A binder for this site has to cover greasy strands while also accommodating the acidic side chains and backbone groups of nearby loops. Burying nonpolar surface is generally favorable, but burying a polar group without a partner is costly. The target is a conserved protein from Tepidicaulis, or possibly one domain of it.

Target sequence: MLMEVTKDDVVFRLVGTGHSGRIPHDITGQRYGDYIGAERIARGVRRAGSMVAHACGARVLVRERYERERQEEVIMSCLPLMDYQSGTPFILAHAGTTLALDELLRVEGPFFTQPFSGFEFVDLGEGLPPADIRARDEQPFPASFAL

Starting minibinder: SREEILKRVYEILKRIADVAEKTSDPELKKLLSEVIKLLEPFIEKVRGNEKALEFVLEILESFYEELAEYVKRYKQ

Predicted complex (target, then binder):
Amino acid sequence: MLMEVTKDDVVFRLVGTGHSGRIPHDITGQRYGDYIGAERIARGVRRAGSMVAHACGARVLVRERYERERQEEVIMSCLPLMDYQSGTPFILAHAGTTLALDELLRVEGPFFTQPFSGFEFVDLGEGLPPADIRARDEQPFPASFAL
Amino acid sequence: SREEILKRVYEILKRIADVAEKTSDPELKKLLSEVIKLLEPFIEKVRGNEKALEFVLEILESFYEELAEYVKRYKQ
Repeated sequence: MLMEVTKDDVVFRLVGTGHSGRIPHDITGQRYGDYIGAERIARGVRRAGSMVAHACGARVLVRERYERERQEEVIMSCLPLMDYQSGTPFILAHAGTTLALDELLRVEGPFFTQPFSGFEFVDLGEGLPPADIRARDEQPFPASFAL
Repeated sequence: SREEILKRVYEILKRIADVAEKTSDPELKKLLSEVIKLLEPFIEKVRGNEKALEFVLEILESFYEELAEYVKRYKQ
């Protein structure tokens, strides 16, 4: 998916439906802050800013409830893109590994996305953010999903 | 290998560029042109790093699949 990072939110610019009901309807043009709330989007915007400033990627653990689907944890791989002329960063993201929280339960209800359960920077050859930025922005992945 | 991964990255970038050239949607054309403009210098910067290229390839493969679905959905 392609996202635009604004001053205080994230806007979906292009989202496919090929994620097998991960997102039950087209969210292109919608604001991510409307799904996760003001506190979490502010954290997301700050993390995106850290990725752009240090030219690094990220892996993000996102918990989602799909309509008529079970809850799943999705590992998102994220790449920052920065246009120096416009000053508006983009995030290019892929929903890769899906980890079922409870494979035997079907959770009925509207689509929602929960607070990130993990966040780590990825070194793309320019290094990682400074230790104080990593301590602020990184969140260890749960041990049950390690290895 | 790094060279095989880089070749695949450029192949996908060319497919994205072909979509940008052929689409009649001016907003999509502008968006894809901007993405390609940002991606090319980044790929050149990381081309010596196999792990970075694998990360980029994973994301670009997925993006192209989403782009193909997006175009198909709005062309019908």

All structures and changes in binding here come from a computer model that rates predicted interfaces, not from measurement. The binder meets the target with helices 2 and 3. Each variant makes paired swaps in the parent, the best design so far, and is compared with it.

## Variant 1: positions 58 and 66

What happens when helix 3 takes E58Y and E66Q?

Prediction: The modelled interface deteriorates. Binder E58 forms a salt bridge with target R59 and rests against H94, whereas tyrosine lies against target S77. Binder E66 hydrogen-bonds to the backbone of target M1 and G16, but glutamine only grazes G18, H94 and A95. The whole binder shifts, plausibly because these polar anchors are gone. The parent stays.

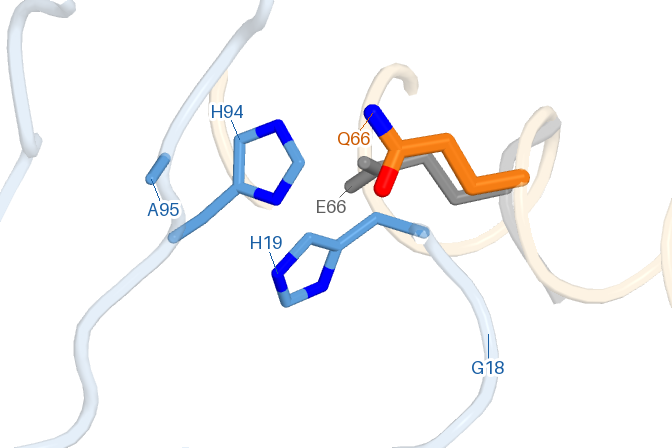
E66Q near target G18, H19, H94 and A95, with the old binder overlaid on the new pose, the old side chain gray, the new one orange and target residues blue. The close-ups each come from a single predicted structure, whose polar contacts are dashed; the text counts only contacts that most of the models share.

## Variant 2: positions 60 and 69

How do L60N and E69Q fare?

Prediction: The calculation sees little difference, so neither is kept. Binder position 60 only brushes target L92, before and after. Binder Q69 retains glutamate's hydrogen bonds to the backbone of target T17 and G18, suggesting that this contact needs no charge.

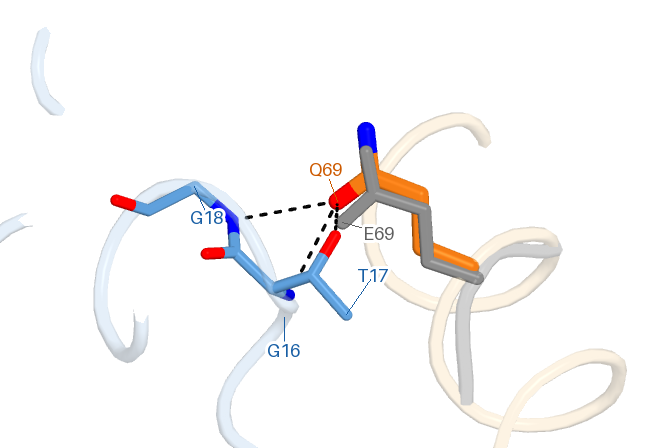
E69Q beside target G16, T17 and G18.

## Variant 3: positions 14 and 52

What follows from K14Q and A52I?

Prediction: The variant scores above the parent and replaces it. Binder position 14, in helix 1, makes no lasting contact with the target in either form. Position 52, in helix 3, sits against target L124 in both. Isoleucine probably covers that leucine more fully than alanine, though neither swap is tested alone.

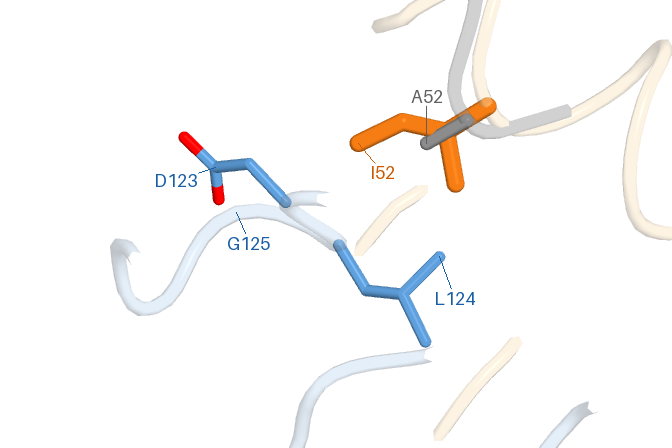
A52I with target D123, L124 and G125.

## Variant 4: positions 38 and 52

Does exchanging isomers, with L38I and I52L, matter?

Prediction: Predicted binding is weaker, and the parent stands. In helix 2, binder I38 keeps leucine's contacts with target L81, M82 and D83 but misses F90. Binder L52 still meets target L124. With greasiness essentially unchanged, side-chain shape at one or both positions is the likely cause.

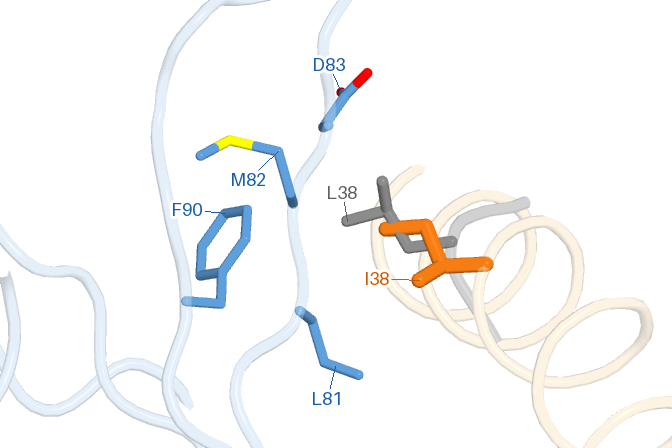
L38I among target L81, M82, D83 and F90.

## Variant 5: positions 52 and 73

What do the amides of I52N and R73Q bring?

Prediction: The pair is disfavored by the calculation and dropped. Binder N52 stays against target L124 and adds a hydrogen bond to its backbone, while Q73 settles against target T17, which arginine only skims. However, binder K45 loses its salt bridge to target E126, and binder E69 its bond to the T17 backbone. The new bond may not repay these losses and the reduced nonpolar cover.

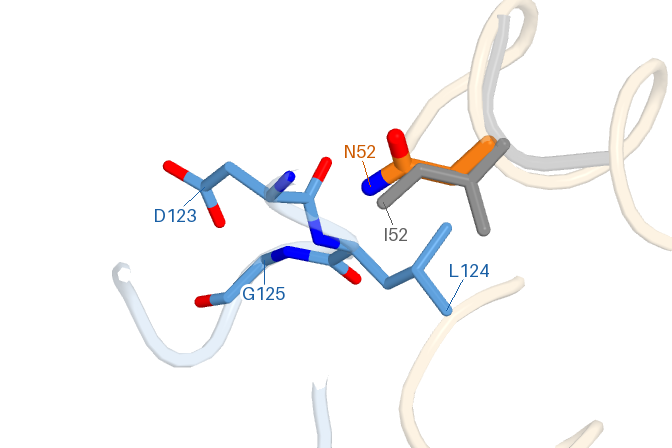
I52N next to target D123, L124 and G125.

## Variant 6: positions 39 and 52

How does the calculation treat L39M with I52H?

Prediction: The variant scores below the parent and is set aside. Binder M39 touches target L81 just as leucine does. Binder H52 hydrogen-bonds to the backbone of target D123, L124 and G125, but the bridge from binder K45 to target E126 again disappears. Extra hydrogen bonds at 52 seem a poor trade for isoleucine's fit.

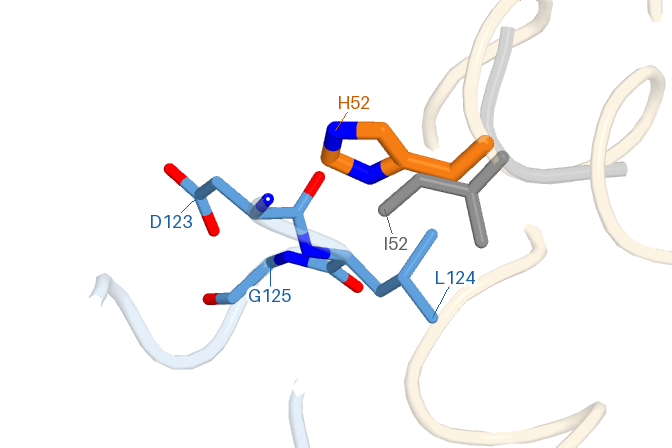
I52H alongside target D123, L124 and G125.

## Variant 7: positions 38 and 69

What is the effect of L38Q and E69D?

Prediction: Predicted binding is about the same, and the parent remains. Binder Q38 gives up target D83 and F90, keeps L81 and M82, and hydrogen-bonds to the M82 backbone. The shorter binder D69 still bonds to the backbone of target T17, though no longer to its side chain. Both positions appear to have some latitude.

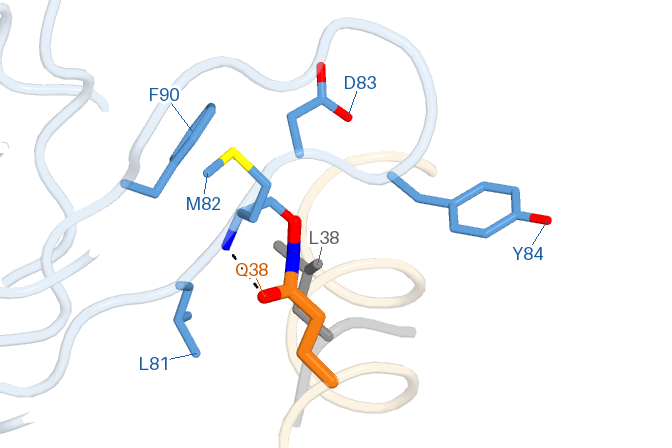
L38Q amid target L81, M82, D83, Y84 and F90.

## Variant 8: positions 45 and 70

Where do K45I and Y70F lead?

Prediction: Together they are predicted to impair binding and are not kept. Binder I45, in helix 2, cannot form lysine's salt bridge with target E126 and falls out of contact. Binder F70 rests on target L14 as tyrosine does. The lost charge pair is the likelier cause, although the missing hydroxyl could contribute.

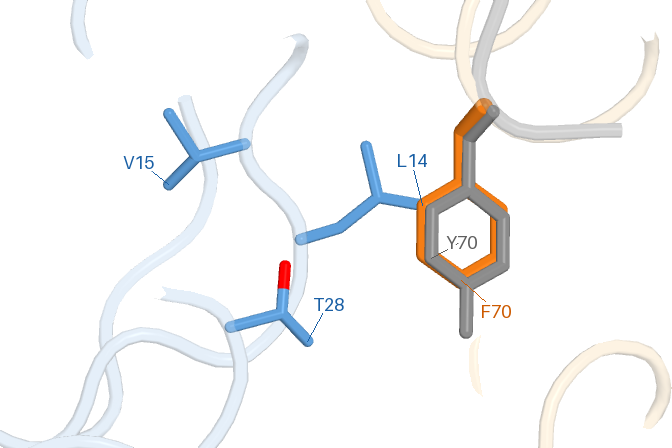
Y70F near target L14, V15 and T28.

## Variant 9: positions 35 and 55

What comes of V35I and F55H?

Prediction: The modelled interface deteriorates sharply, so the parent stays. Binder I35 extends valine's contact with target L2 to L81 and F90. Binder F55 nestles among target S77, C78, V122 and L124, whereas histidine only brushes S77 and L124. The smaller, more polar ring probably leaves this largely nonpolar patch poorly covered.

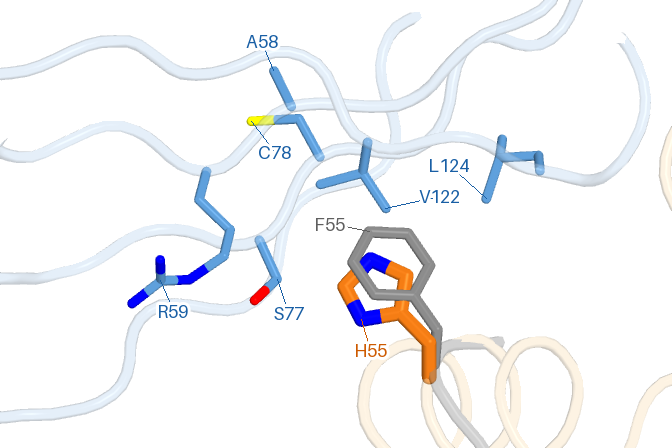
F55H with target A58, R59, S77, C78, V122 and L124.

## Variant 10: positions 31 and 69

How does the binder respond to L31A and E69R?

Prediction: Predicted binding weakens, and both swaps are discarded. Binder L31 lies against target L2, R13 and F90, a patch that alanine hardly reaches. Binder R69 abandons the hydrogen bonds to target T17, and nearby E66 loses its bond to the target G16 backbone. Either lost packing or the disturbed loop contacts could be responsible.

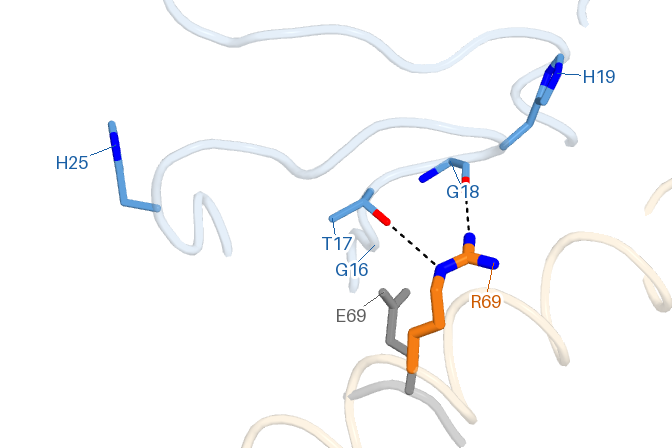
E69R near target G16, T17, G18, H19 and H25.

## Variant 11: positions 63 and 66

What do F63V and E66H do to the interface?

Prediction: The variant scores far below the parent, which is retained. Binder F63 spans target L14 and L92, but valine reaches only L92. Binder H66 keeps the hydrogen bond to the backbone of target M1 and loses the one to G16. Thinner nonpolar cover and poorer backbone bonding may compound each other.

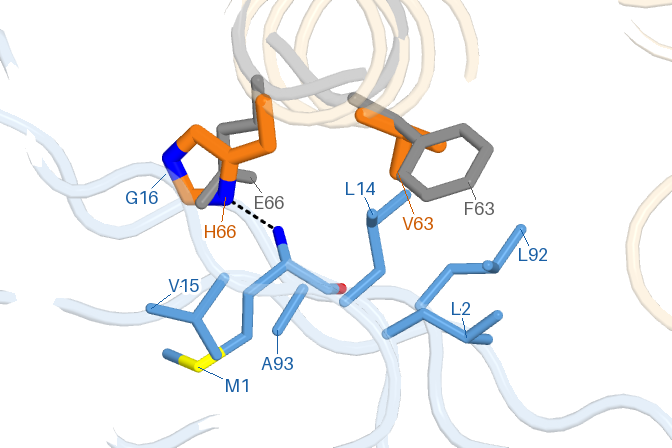
E66H and F63V with target M1, L2, L14, V15, G16, L92 and A93.

## Variant 12: positions 59 and 66

What results from I59F with E66Q?

Prediction: The pair is strongly disfavored by the calculation and is dropped. The model cannot place this binder reliably, so there are no new contacts to read. In the parent, binder I59 fits among target S77, C78, L92 and H94, where a rigid ring may be too bulky. Replacing E66 also puts its bonds to the target backbone at risk.

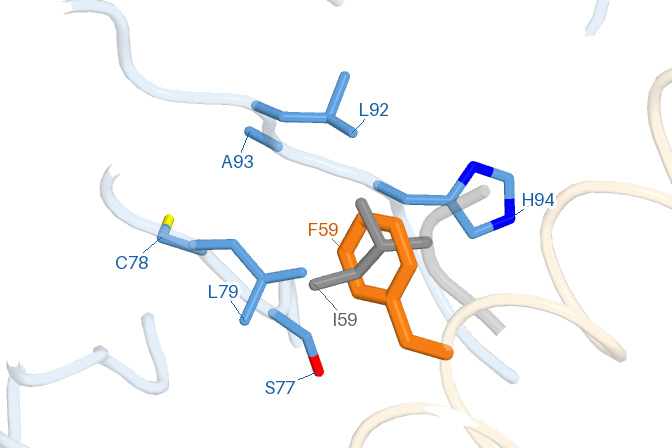
I59F with target S77, C78, L79, L92, A93 and H94.

## Variant 13: positions 37 and 66

How do K37I and E66D compare with the parent?

Prediction: The two designs score about level, and the parent continues. Binder position 37, in helix 2, has no persistent target partner as lysine or isoleucine. Binder D66 still bonds to the backbone of target M1 and touches G16, though without the hydrogen bond there. Keeping a carboxylate at M1 may be enough here.

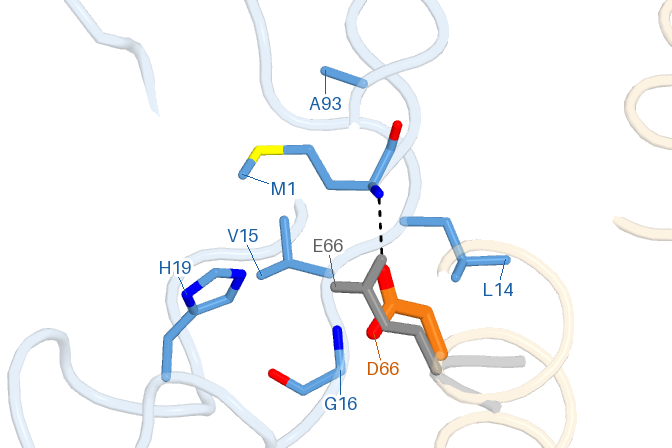
E66D near target M1, L14, V15, G16, H19 and A93.

## Variant 14: positions 63 and 66

What about F63L with E66P?

Prediction: Predicted binding is much weaker, so neither is adopted. Binder L63 holds target L92 but lets go of L14. Binder P66 touches target L14, V15 and G16 without glutamate's hydrogen bonds, and binder S62 loses its bond to target H94. Proline also tends to distort helices, which may add to the cost.

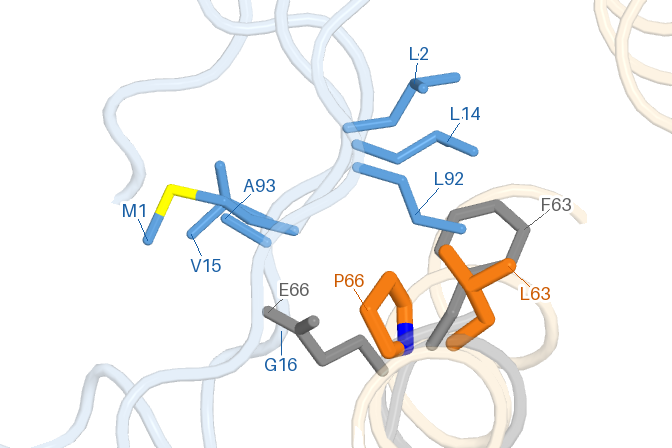
E66P and F63L with target M1, L2, L14, V15, G16, L92 and A93.

## Variant 15: positions 34 and 37

What changes when helix 2 takes E34K and K37R?

Prediction: The modelled interface improves, and this variant becomes the parent. Binder E34 only grazes target F90, and in the starting design it sits near the like charge of target D83. Lysine lies against both and forms a salt bridge with D83. Binder R37 lightly touches target D83 and Q85, where lysine had no regular contact. Better charge matching is the probable explanation.

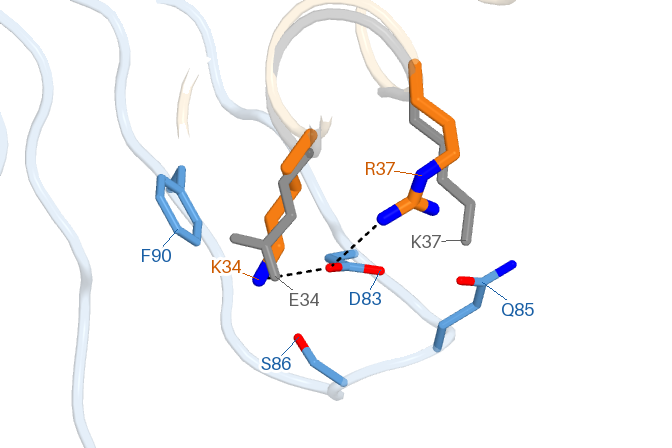
E34K and K37R beside target D83, Q85, S86 and F90.

## Variant 16: positions 59 and 66

How does I59M fare alongside E66D?

Prediction: The variant scores below the parent and is not kept. Binder M59 retains isoleucine's neighbors, target S77, C78, L92 and H94, and adds A93. Binder D66 again loses the hydrogen bond to target G16. Since E66D is tolerated in variant 13, suspicion falls on the longer, more flexible methionine, though its contacts show no obvious fault.

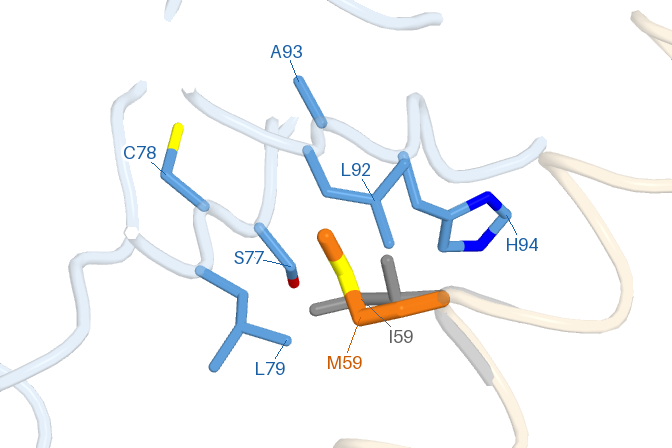
I59M among target S77, C78, L79, L92, A93 and H94.

## Variant 17: positions 38 and 45

What is the outcome of L38A and K45R?

Prediction: They are predicted to improve binding and pass into a new parent. Binder A38 keeps target L81 and M82 but no longer touches D83, and binder R45 preserves the salt bridge with target E126. Binder R37 now leans on target Q85, while K34 loses its bridge to D83. These contacts do not clearly explain the gain, though a smaller residue at 38 may help the helix settle.

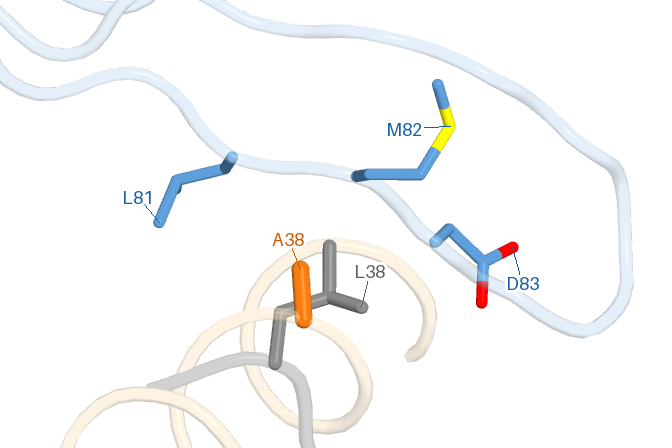
L38A facing target L81, M82 and D83.

## Variant 18: positions 47 and 70

What do R47K and Y70H contribute?

Prediction: The modelled interface is essentially unchanged, and the parent stays. Binder position 47, in helix 2, does not engage the target with either basic residue. Binder H70 rests against target L14 as tyrosine does, so another polar ring appears acceptable there.

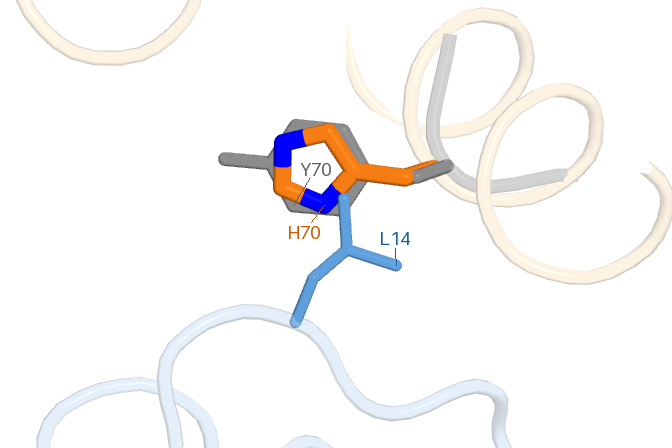
Y70H beside target L14.

## What the predictions favor

The best design is variant 17, carrying K14Q, E34K, K37R, L38A, K45R and A52I. It scores far above the start, and its interface is predicted with confidence.

Final sequence: SREEILKRVYEILQRIADVAEKTSDPELKKLLSKVIRALEPFIERVRGNEKILEFVLEILESFYEELAEYVKRYKQ

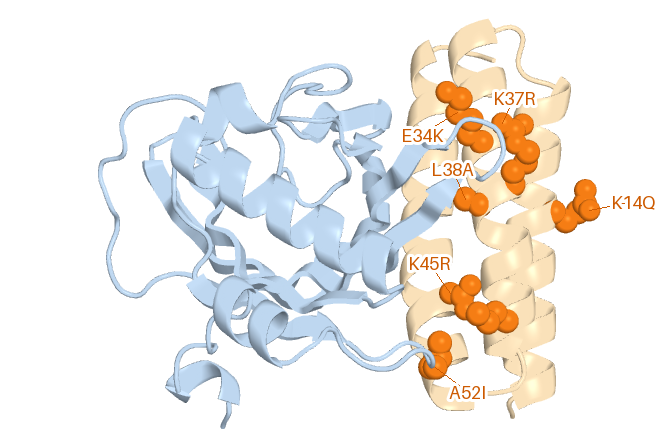
The final complex, with the target pale blue, the binder pale orange and side chains that differ from the start as orange spheres.

Because swaps come in pairs, preferences at single positions are inferences. The predictions favor a well-fitted nonpolar core: binder I52 against target L124, F55 among target S77, C78, V122 and L124, I59 against target L92 and H94, and F63 across target L2, L14 and L92. Binder L31, V35, L39 and F42 extend this cover over target L2, L79, L81 and F90, while alanine suffices at 38.

Around the core, the calculation favors positive side chains at binder 34 and 37 near target D83, which R37 bridges in the final model, and at 45 opposite target E126. It also favors a carboxylate at binder 66 for the backbone of target M1, and an acid or amide at 69 for target T17. Binder S62 and Y74 supply hydrogen bonds to target H94 and D26.

The changes to avoid, each seen in disfavored variants, are polar residues at binder 52 or 55, smaller ones at 31 or 63, phenylalanine or methionine at 59, arginine at 69, and loss of the charge at 45, 58 or 66.